# A minibinder against 5-formyltetrahydrofolate cyclo-ligase

The target was 5-formyltetrahydrofolate cyclo-ligase from Verrucomicrobiota.

Target sequence: MCTLLEQQAIWQEAEAVLFYLPAGTEPDIAPLLTKALSEGKTVAIPRYVSEQNYYEARRIKDSEHDVVPGQFSMREPHPGCALVALNQLDLALVPGVGFDLNGCRLGRGQGYYDRLLAQVPGHKCGIAFEWQIVKEIPWEPHDIRLNSILTPTRWHIVVS

Starting binder sequence: NREIEAARKVLRILAKGVGLTPSERRKRLVVLKDMLEKLEEEEDEGYEELKREFREVIEELSRQ

In silico complex, binder last:
Amino acid sequence: MCTLLEQQAIWQEAEAVLFYLPAGTEPDIAPLLTKALSEGKTVAIPRYVSEQNYYEARRIKDSEHDVVPGQFSMREPHPGCALVALNQLDLALVPGVGFDLNGCRLGRGQGYYDRLLAQVPGHKCGIAFEWQIVKEIPWEPHDIRLNSILTPTRWHIVVS
Amino acid sequence: NREIEAARKVLRILAKGVGLTPSERRKRLVVLKDMLEKLEEEEDEGYEELKREFREVIEELSRQ
Repeated sequence: MCTLLEQQAIWQEAEAVLFYLPAGTEPDIAPLLTKALSEGKTVAIPRYVSEQNYYEARRIKDSEHDVVPGQFSMREPHPGCALVALNQLDLALVPGVGFDLNGCRLGRGQGYYDRLLAQVPGHKCGIAFEWQIVKEIPWEPHDIRLNSILTPTRWHIVVS
Repeated sequence: NREIEAARKVLRILAKGVGLTPSERRKRLVVLKDMLEKLEEEEDEGYEELKREFREVIEELSRQ
């Protein structure tokens, strides 16, 4: 699946990419993260700010030293990592528990990640196992619409 | 077995929800039913417990 995205202009032209760190329900995108760092792209990882109930993005340069254990088996960027302005993110690799081919996504249910993504102007690519792609998810006016979906076997462009 | 583990984690996430809005509950049911439909096509005995767990969560969410 990584090679499918690496061949696309949205990857090749992206200078700042929002990644996620896998939590056991998502495909492992570590090879893409390594590739982005080697290409000199800015790699940003979400960090949940519990006191204010929002996500921020922080730049990592080394996946071993800049990533620390977070709460509840979630990993996060070290608090000393530099903030990345969300409006600078060209590409977001977006996790979820379910997706449809119209670009609808079901997250873990608290909406904080959706609010993060609403501030990201770049291309939003959902990262999914094929079995996580469902026929149709009920759409709501405030839902974030993905631009593409990537699985181990295909890259699907959402047509609006 | 990796897919089974990921699917079970998805199920646990979607089963845990106090005070779900009608919209969120609807989305969870749609996703779970579609996933179960795919699981029903699996003949491997290792999937039978997972199918049963999906049915139980779907039934519980449907009562709300």

Every structure and binding outcome here was predicted by modelling, and none was measured.

## The second helix and the target's W131

The first candidate, K27P/R28M, ranked far worse than its parent, the starting design. In the binder's second helix, K27 had lain against target L106, I137 and P138 and formed a salt bridge with D143. Proline kept only P138 and may also have strained the helix. M28 settled against target V97 and L106, but the candidate was dropped.

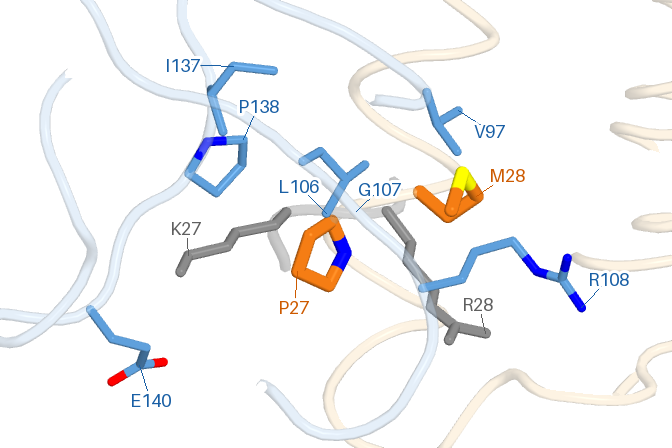
K27P/R28M near target V97, L106, I137 and P138, with old side chains in gray, new ones in orange and target residues in blue. Dashes in these pictures mark polar contacts in a single prediction; a bond that most other predictions lack is treated as absent in the text.

E3K/E37M left predicted affinity about the same and was not kept. In the first helix, K3 only grazed target W131, on which E3 had rested. In the second, M37 gave up a salt bridge with target K135, suggesting that this charge pair contributed little.

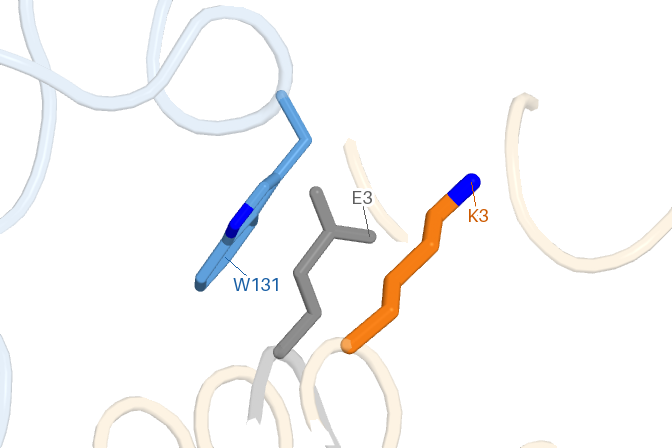
E3K beside target W131.

E3L/A7Y was predicted to bind more tightly and became the parent. Both first-helix positions touched target W131 before and after. Leucine and tyrosine offer more nonpolar surface than glutamate and alanine, which plausibly suited the tryptophan ring, though their separate contributions were unknown.

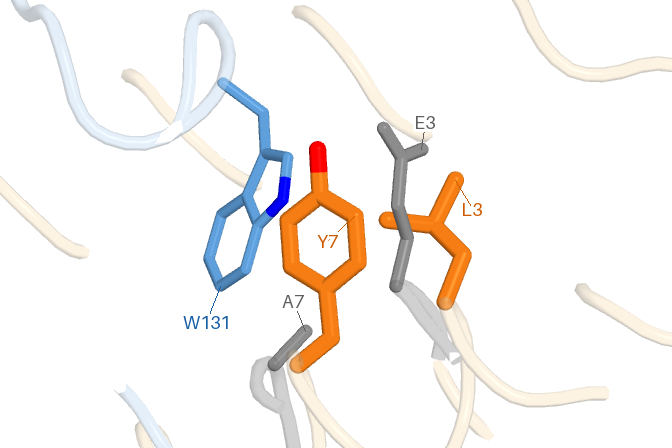
E3L/A7Y beside target W131.

## Around the target's V97, L106 and E140

Predicted affinity was far lower for V10T/K27I/V31Y. The binder's T10 kept target W131 but lost T25, while I27 retained only P138 and could not pair with D143. Y31 added contacts with target V97 and G98, including a backbone hydrogen bond to V97. Losing the lysine was again a likely cost, although crowding by the tyrosine could not be excluded.

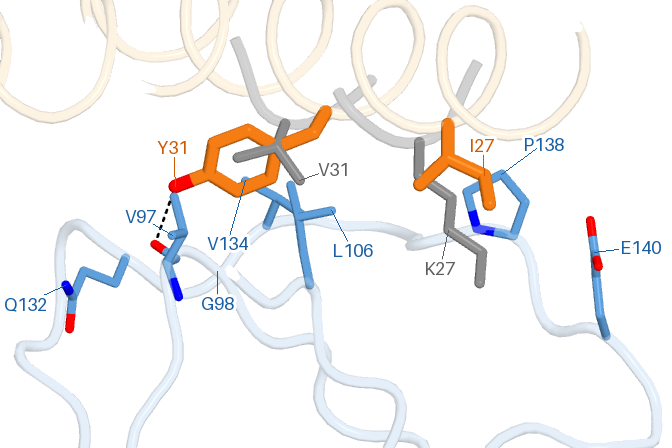
V31Y and K27I among target V97, G98, L106, V134 and P138.

I13M/S23A/E37K ranked worse than the parent. M13 met the same target residues as isoleucine: T25, V97 and R108. A23 could not keep serine's hydrogen bond to target E140, and K37 put a positive charge where glutamate had paired with target K135. No single cause could be identified.

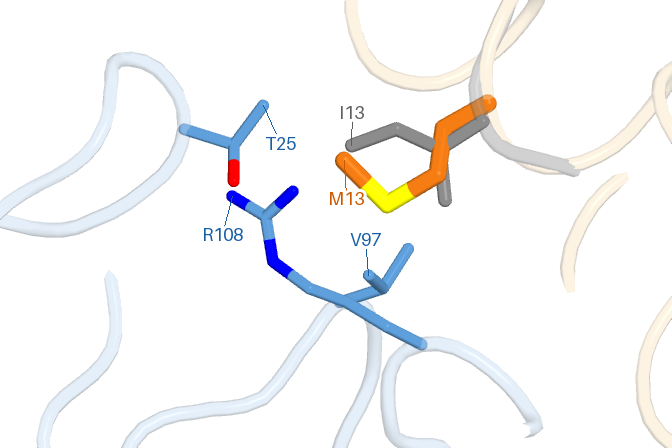
I13M beside target T25, V97 and R108.

With Y7M/S23H, the ranking was essentially unchanged, and the parent stayed. M7 still covered target W131, so an aromatic ring seemed unnecessary there. H23 hydrogen-bonded to target E140 and D143 and reached P138 and W139. Those gains may have been offset as the binder's I13 lost target V97 and its K27 lost P138.

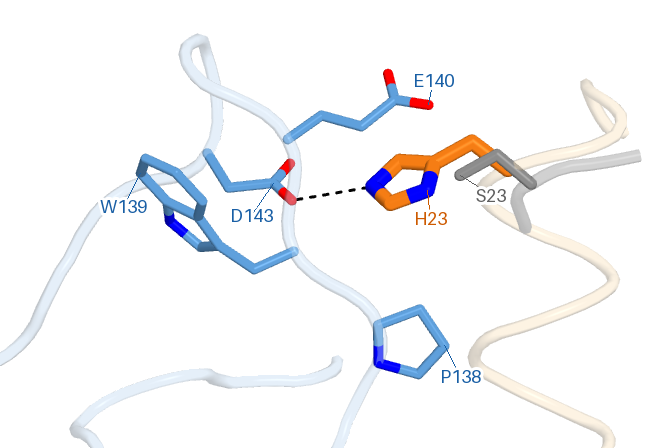
S23H among target P138, W139, E140 and D143.

## The first helix and its surroundings

R2F/A6G/V18T was expected to enhance affinity and was carried forward as the new parent. Neither binder position 2 nor loop position 18 held a steady target contact before or after, and G6 touched target W131 less than alanine had. The binder's V10 regained a contact with target V97, but the contacts offered no clear explanation for the improvement.

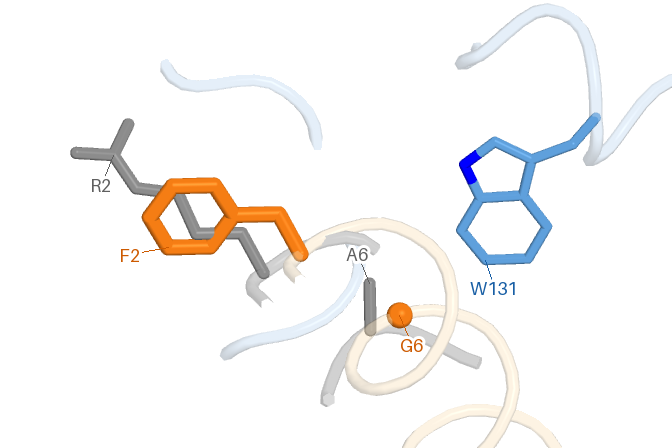
A6G and R2F, shown with target W131.

I13R/D34A/M35D ranked far worse, though no reliable bound structure emerged and its contacts remained unknown. In the parent, I13 had met target T25, V97 and R108, D34 had engaged V134 and the K135 backbone, and M35 had rested on W131. Putting charges at two hydrophobic contact positions, one beside a target arginine, was a plausible cause.

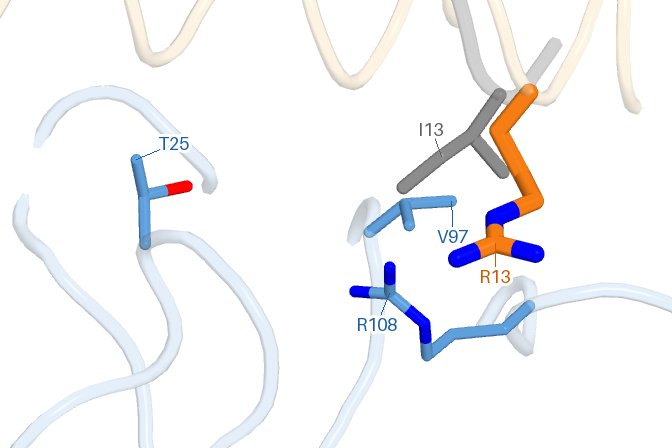
I13R, shown with target T25, V97 and R108.

V10P/G19N/M35F was predicted to bind more weakly. P10 kept target W131 but lost T25 and V97, while F35 extended from W131 to target Q132 and V134. Loop position 19 stayed clear of the target. Proline lacks the backbone hydrogen needed for helical bonding, so a disturbed first helix may have outweighed the added contacts.

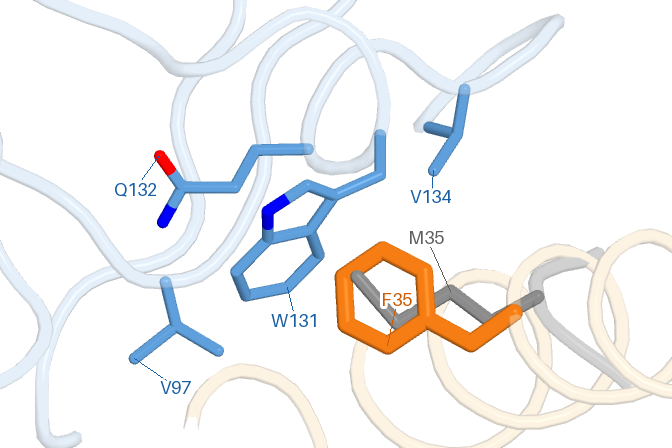
M35F near target V97, W131, Q132 and V134.

## The rim near the target's G24, K135 and E140

Predicted affinity held about level with K9D/D34A/E42A, which was not adopted. D9 exchanged lysine's contact with target G24 for hydrogen bonds to T25. A34 still touched target V134 but lost the bond to the K135 backbone, and binder position 42 remained out of contact. The polar gains and losses may have balanced, or each may have been small.

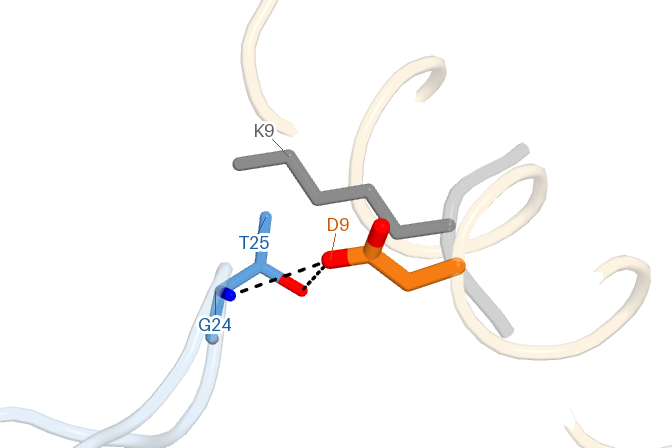
K9D beside target G24 and T25.

L11A/S23G ranked alongside the parent and did not replace it. Binder position 11 had no steady target contact with either side chain. G23 lost the hydrogen bond to target E140, so that bond appeared dispensable and was unlikely by itself to explain the earlier result with S23A.

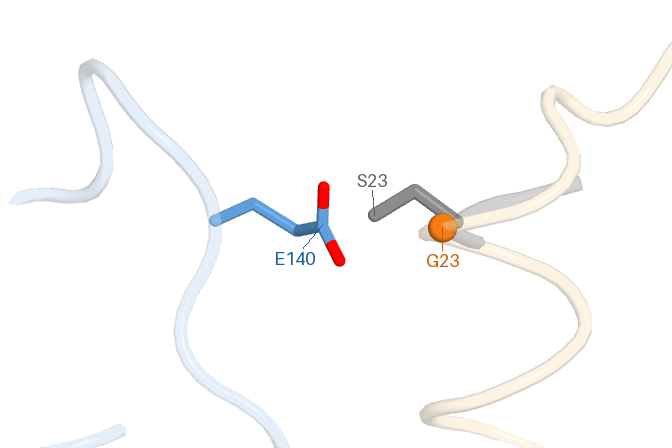
S23G beside target E140.

K9D/E60G likewise made little difference to predicted affinity and was set aside. D9 again hydrogen-bonded to target T25, while position 60, in the third helix, made no steady contact. The binder's F2 reached target T25 and F129 as its V10 lost T25, apparently a rearrangement without net benefit.

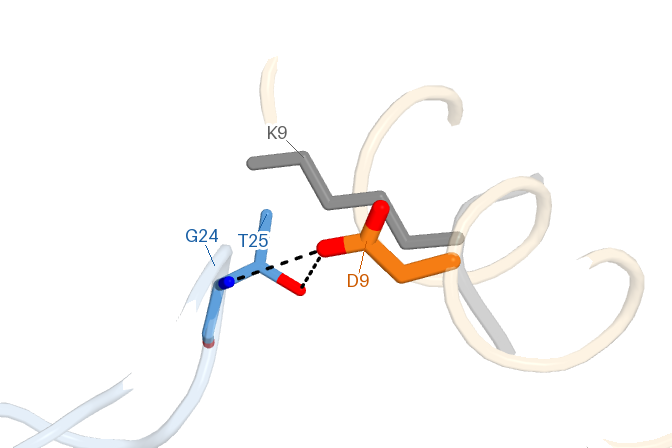
K9D near target G24 and T25.

S23N/R26H/V31I was expected to reduce affinity. N23 preserved the hydrogen bond to target E140, whereas H26 kept P138 but lost arginine's salt bridge with E140. I31 retained valine's target partners, L106, V134 and I137, yet the binder's L14 and R28 both lost L106. The extra bulk at position 31 may have eased these neighbours away.

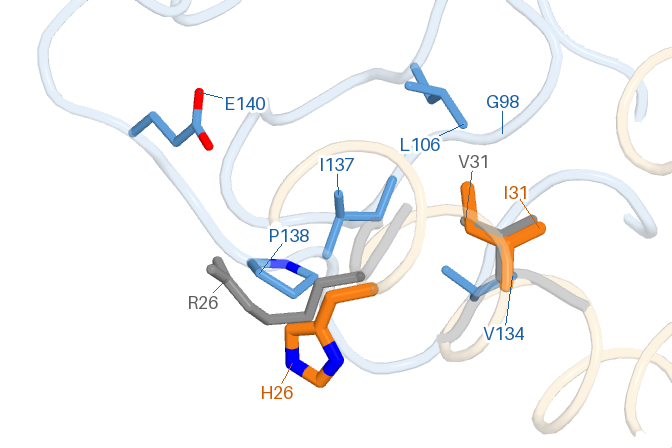
V31I and R26H among target L106, V134, I137, P138 and E140.

## The two helices against the target surface

G6S/K9P ranked far below the parent. S6 rested more fully on target W131 than glycine had, and P9 met T25 in place of G24. Elsewhere, the binder's L3 lost target W131 and its I13 lost V97. Since position 9 had tolerated aspartate, distortion of the helix by proline was a likelier cause than removal of the lysine.

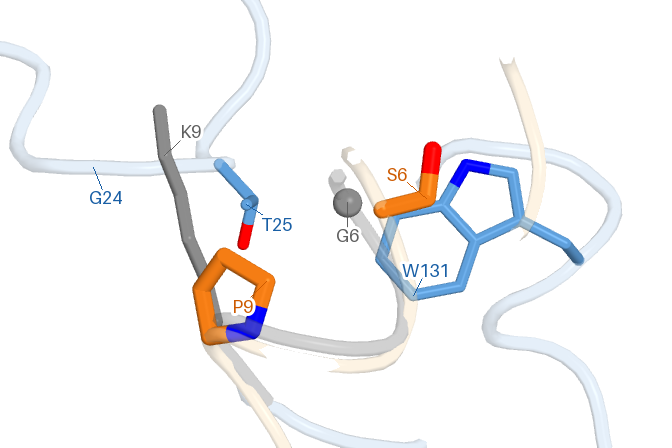
K9P and G6S near target G24, T25 and W131.

Y7P/L14I/K27E was predicted to bind far more weakly. P7 still touched target W131, but the binder's L3 no longer did. I14 lost target V97 and scarcely reached L106. E27 lost L106 too and placed a negative charge near target D143, probably turning an attraction into a repulsion. Any of the three replacements could have contributed.

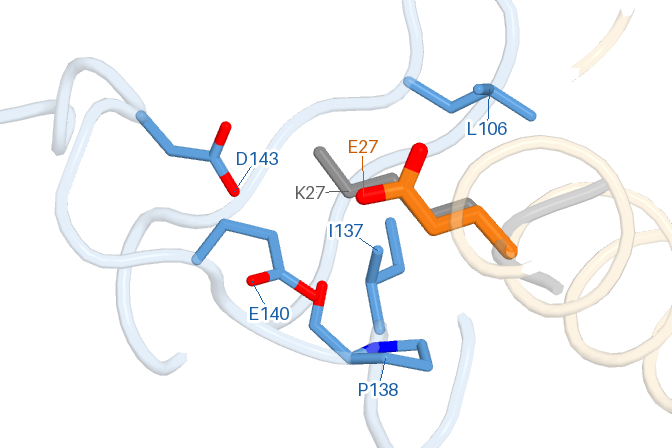
K27E near target L106, I137, P138 and D143.

For V10A/D34G, predicted affinity was about unchanged, and the parent was retained. A10 kept only target W131, while G34 lost the bond to the target's K135 backbone and barely reached V134. Because A10 shed the same contacts as P10, their loss alone probably did not explain the earlier result with proline.

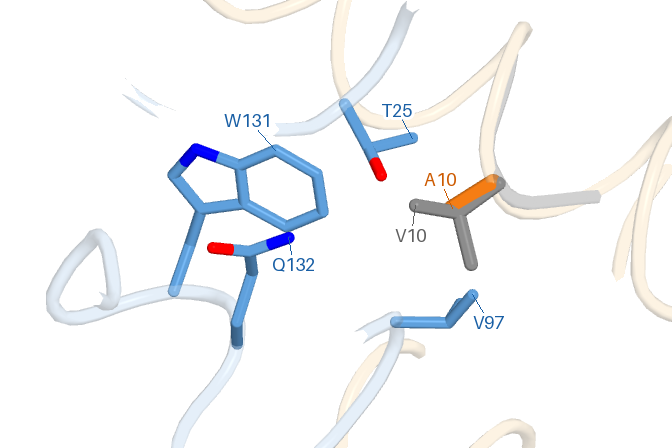
V10A near target T25, V97 and W131.

G6R/R26K also ranked level and was not kept. R6 lay against target F129 and W131, where glycine had offered almost nothing. K26 kept target P138 but lost the salt bridge with E140. Either these effects cancelled or neither mattered much.

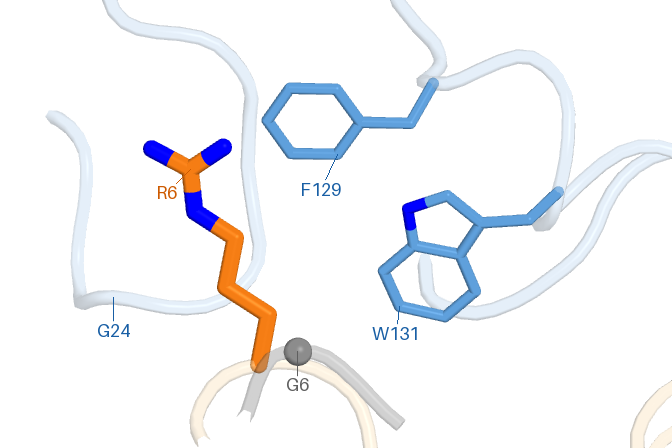
G6R beside target G24, F129 and W131.

Predicted affinity was lower with G6Q/E24A. Q6 rested on target W131 and hydrogen-bonded to the G24 backbone. In the second helix, A24 gave up glutamate's faint contacts with target L106, G107 and G109. These changes did not readily explain the decline.

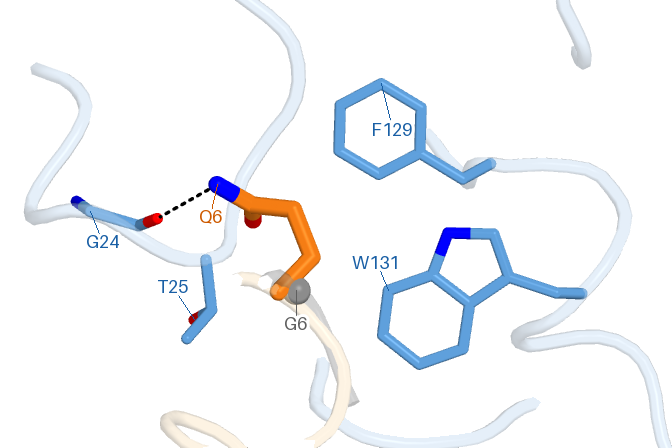
G6Q near target G24, T25, F129 and W131.

L14S/V30F ranked worse. The small, polar S14 lost leucine's contacts with target V97 and L106, while F30 kept target P138 and added E136. Uncovering that hydrophobic patch was the likelier cost, consistent with the poor ranking of the candidate containing L14I.

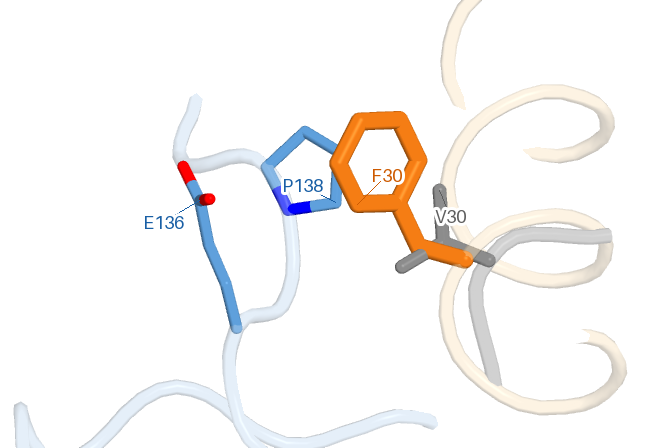
V30F beside target E136 and P138.

## What the target wants from a binder

The best design combined E3L/A7Y with R2F/A6G/V18T. It ranked better than the starting design, and its interface was modelled with confidence.

Final binder sequence: NFLIEGYRKVLRILAKGTGLTPSERRKRLVVLKDMLEKLEEEEDEGYEELKREFREVIEELSRQ

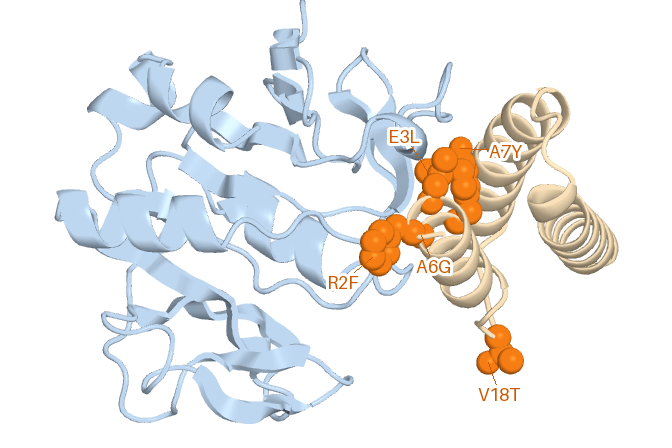
The final complex, with the target in pale blue, the binder in pale orange and side chains that differ from the start as orange spheres.

The predictions favored nonpolar cover for target W131, supplied by the binder's L3 and Y7 alongside V10 and M35, with methionine also tolerated at position 7. They favored keeping the binder's I13, L14 and V31 on the surface around target V97, L106, V134 and I137. Even similar hydrophobic replacements at these three positions appeared only in candidates that ranked worse, suggesting that shape mattered. Lysine was preferred at position 27, where its long chain lay on target L106, I137 and P138 and its charge paired with D143. All three candidates lacking it ranked far worse, although each carried other replacements.

The polar contacts at binder positions 9, 23, 26, 34 and 37 appeared more forgiving, and extra contacts from positions 6, 9 or 23 brought no predicted gain in the combinations tried. Since replacements always came in groups, these preferences remained inferences. On that evidence, the predictions favored avoiding proline within the two contacting helices, charged or small polar side chains at positions 13, 14 and 35, added bulk at position 31, and a negative charge at position 27, facing target D143.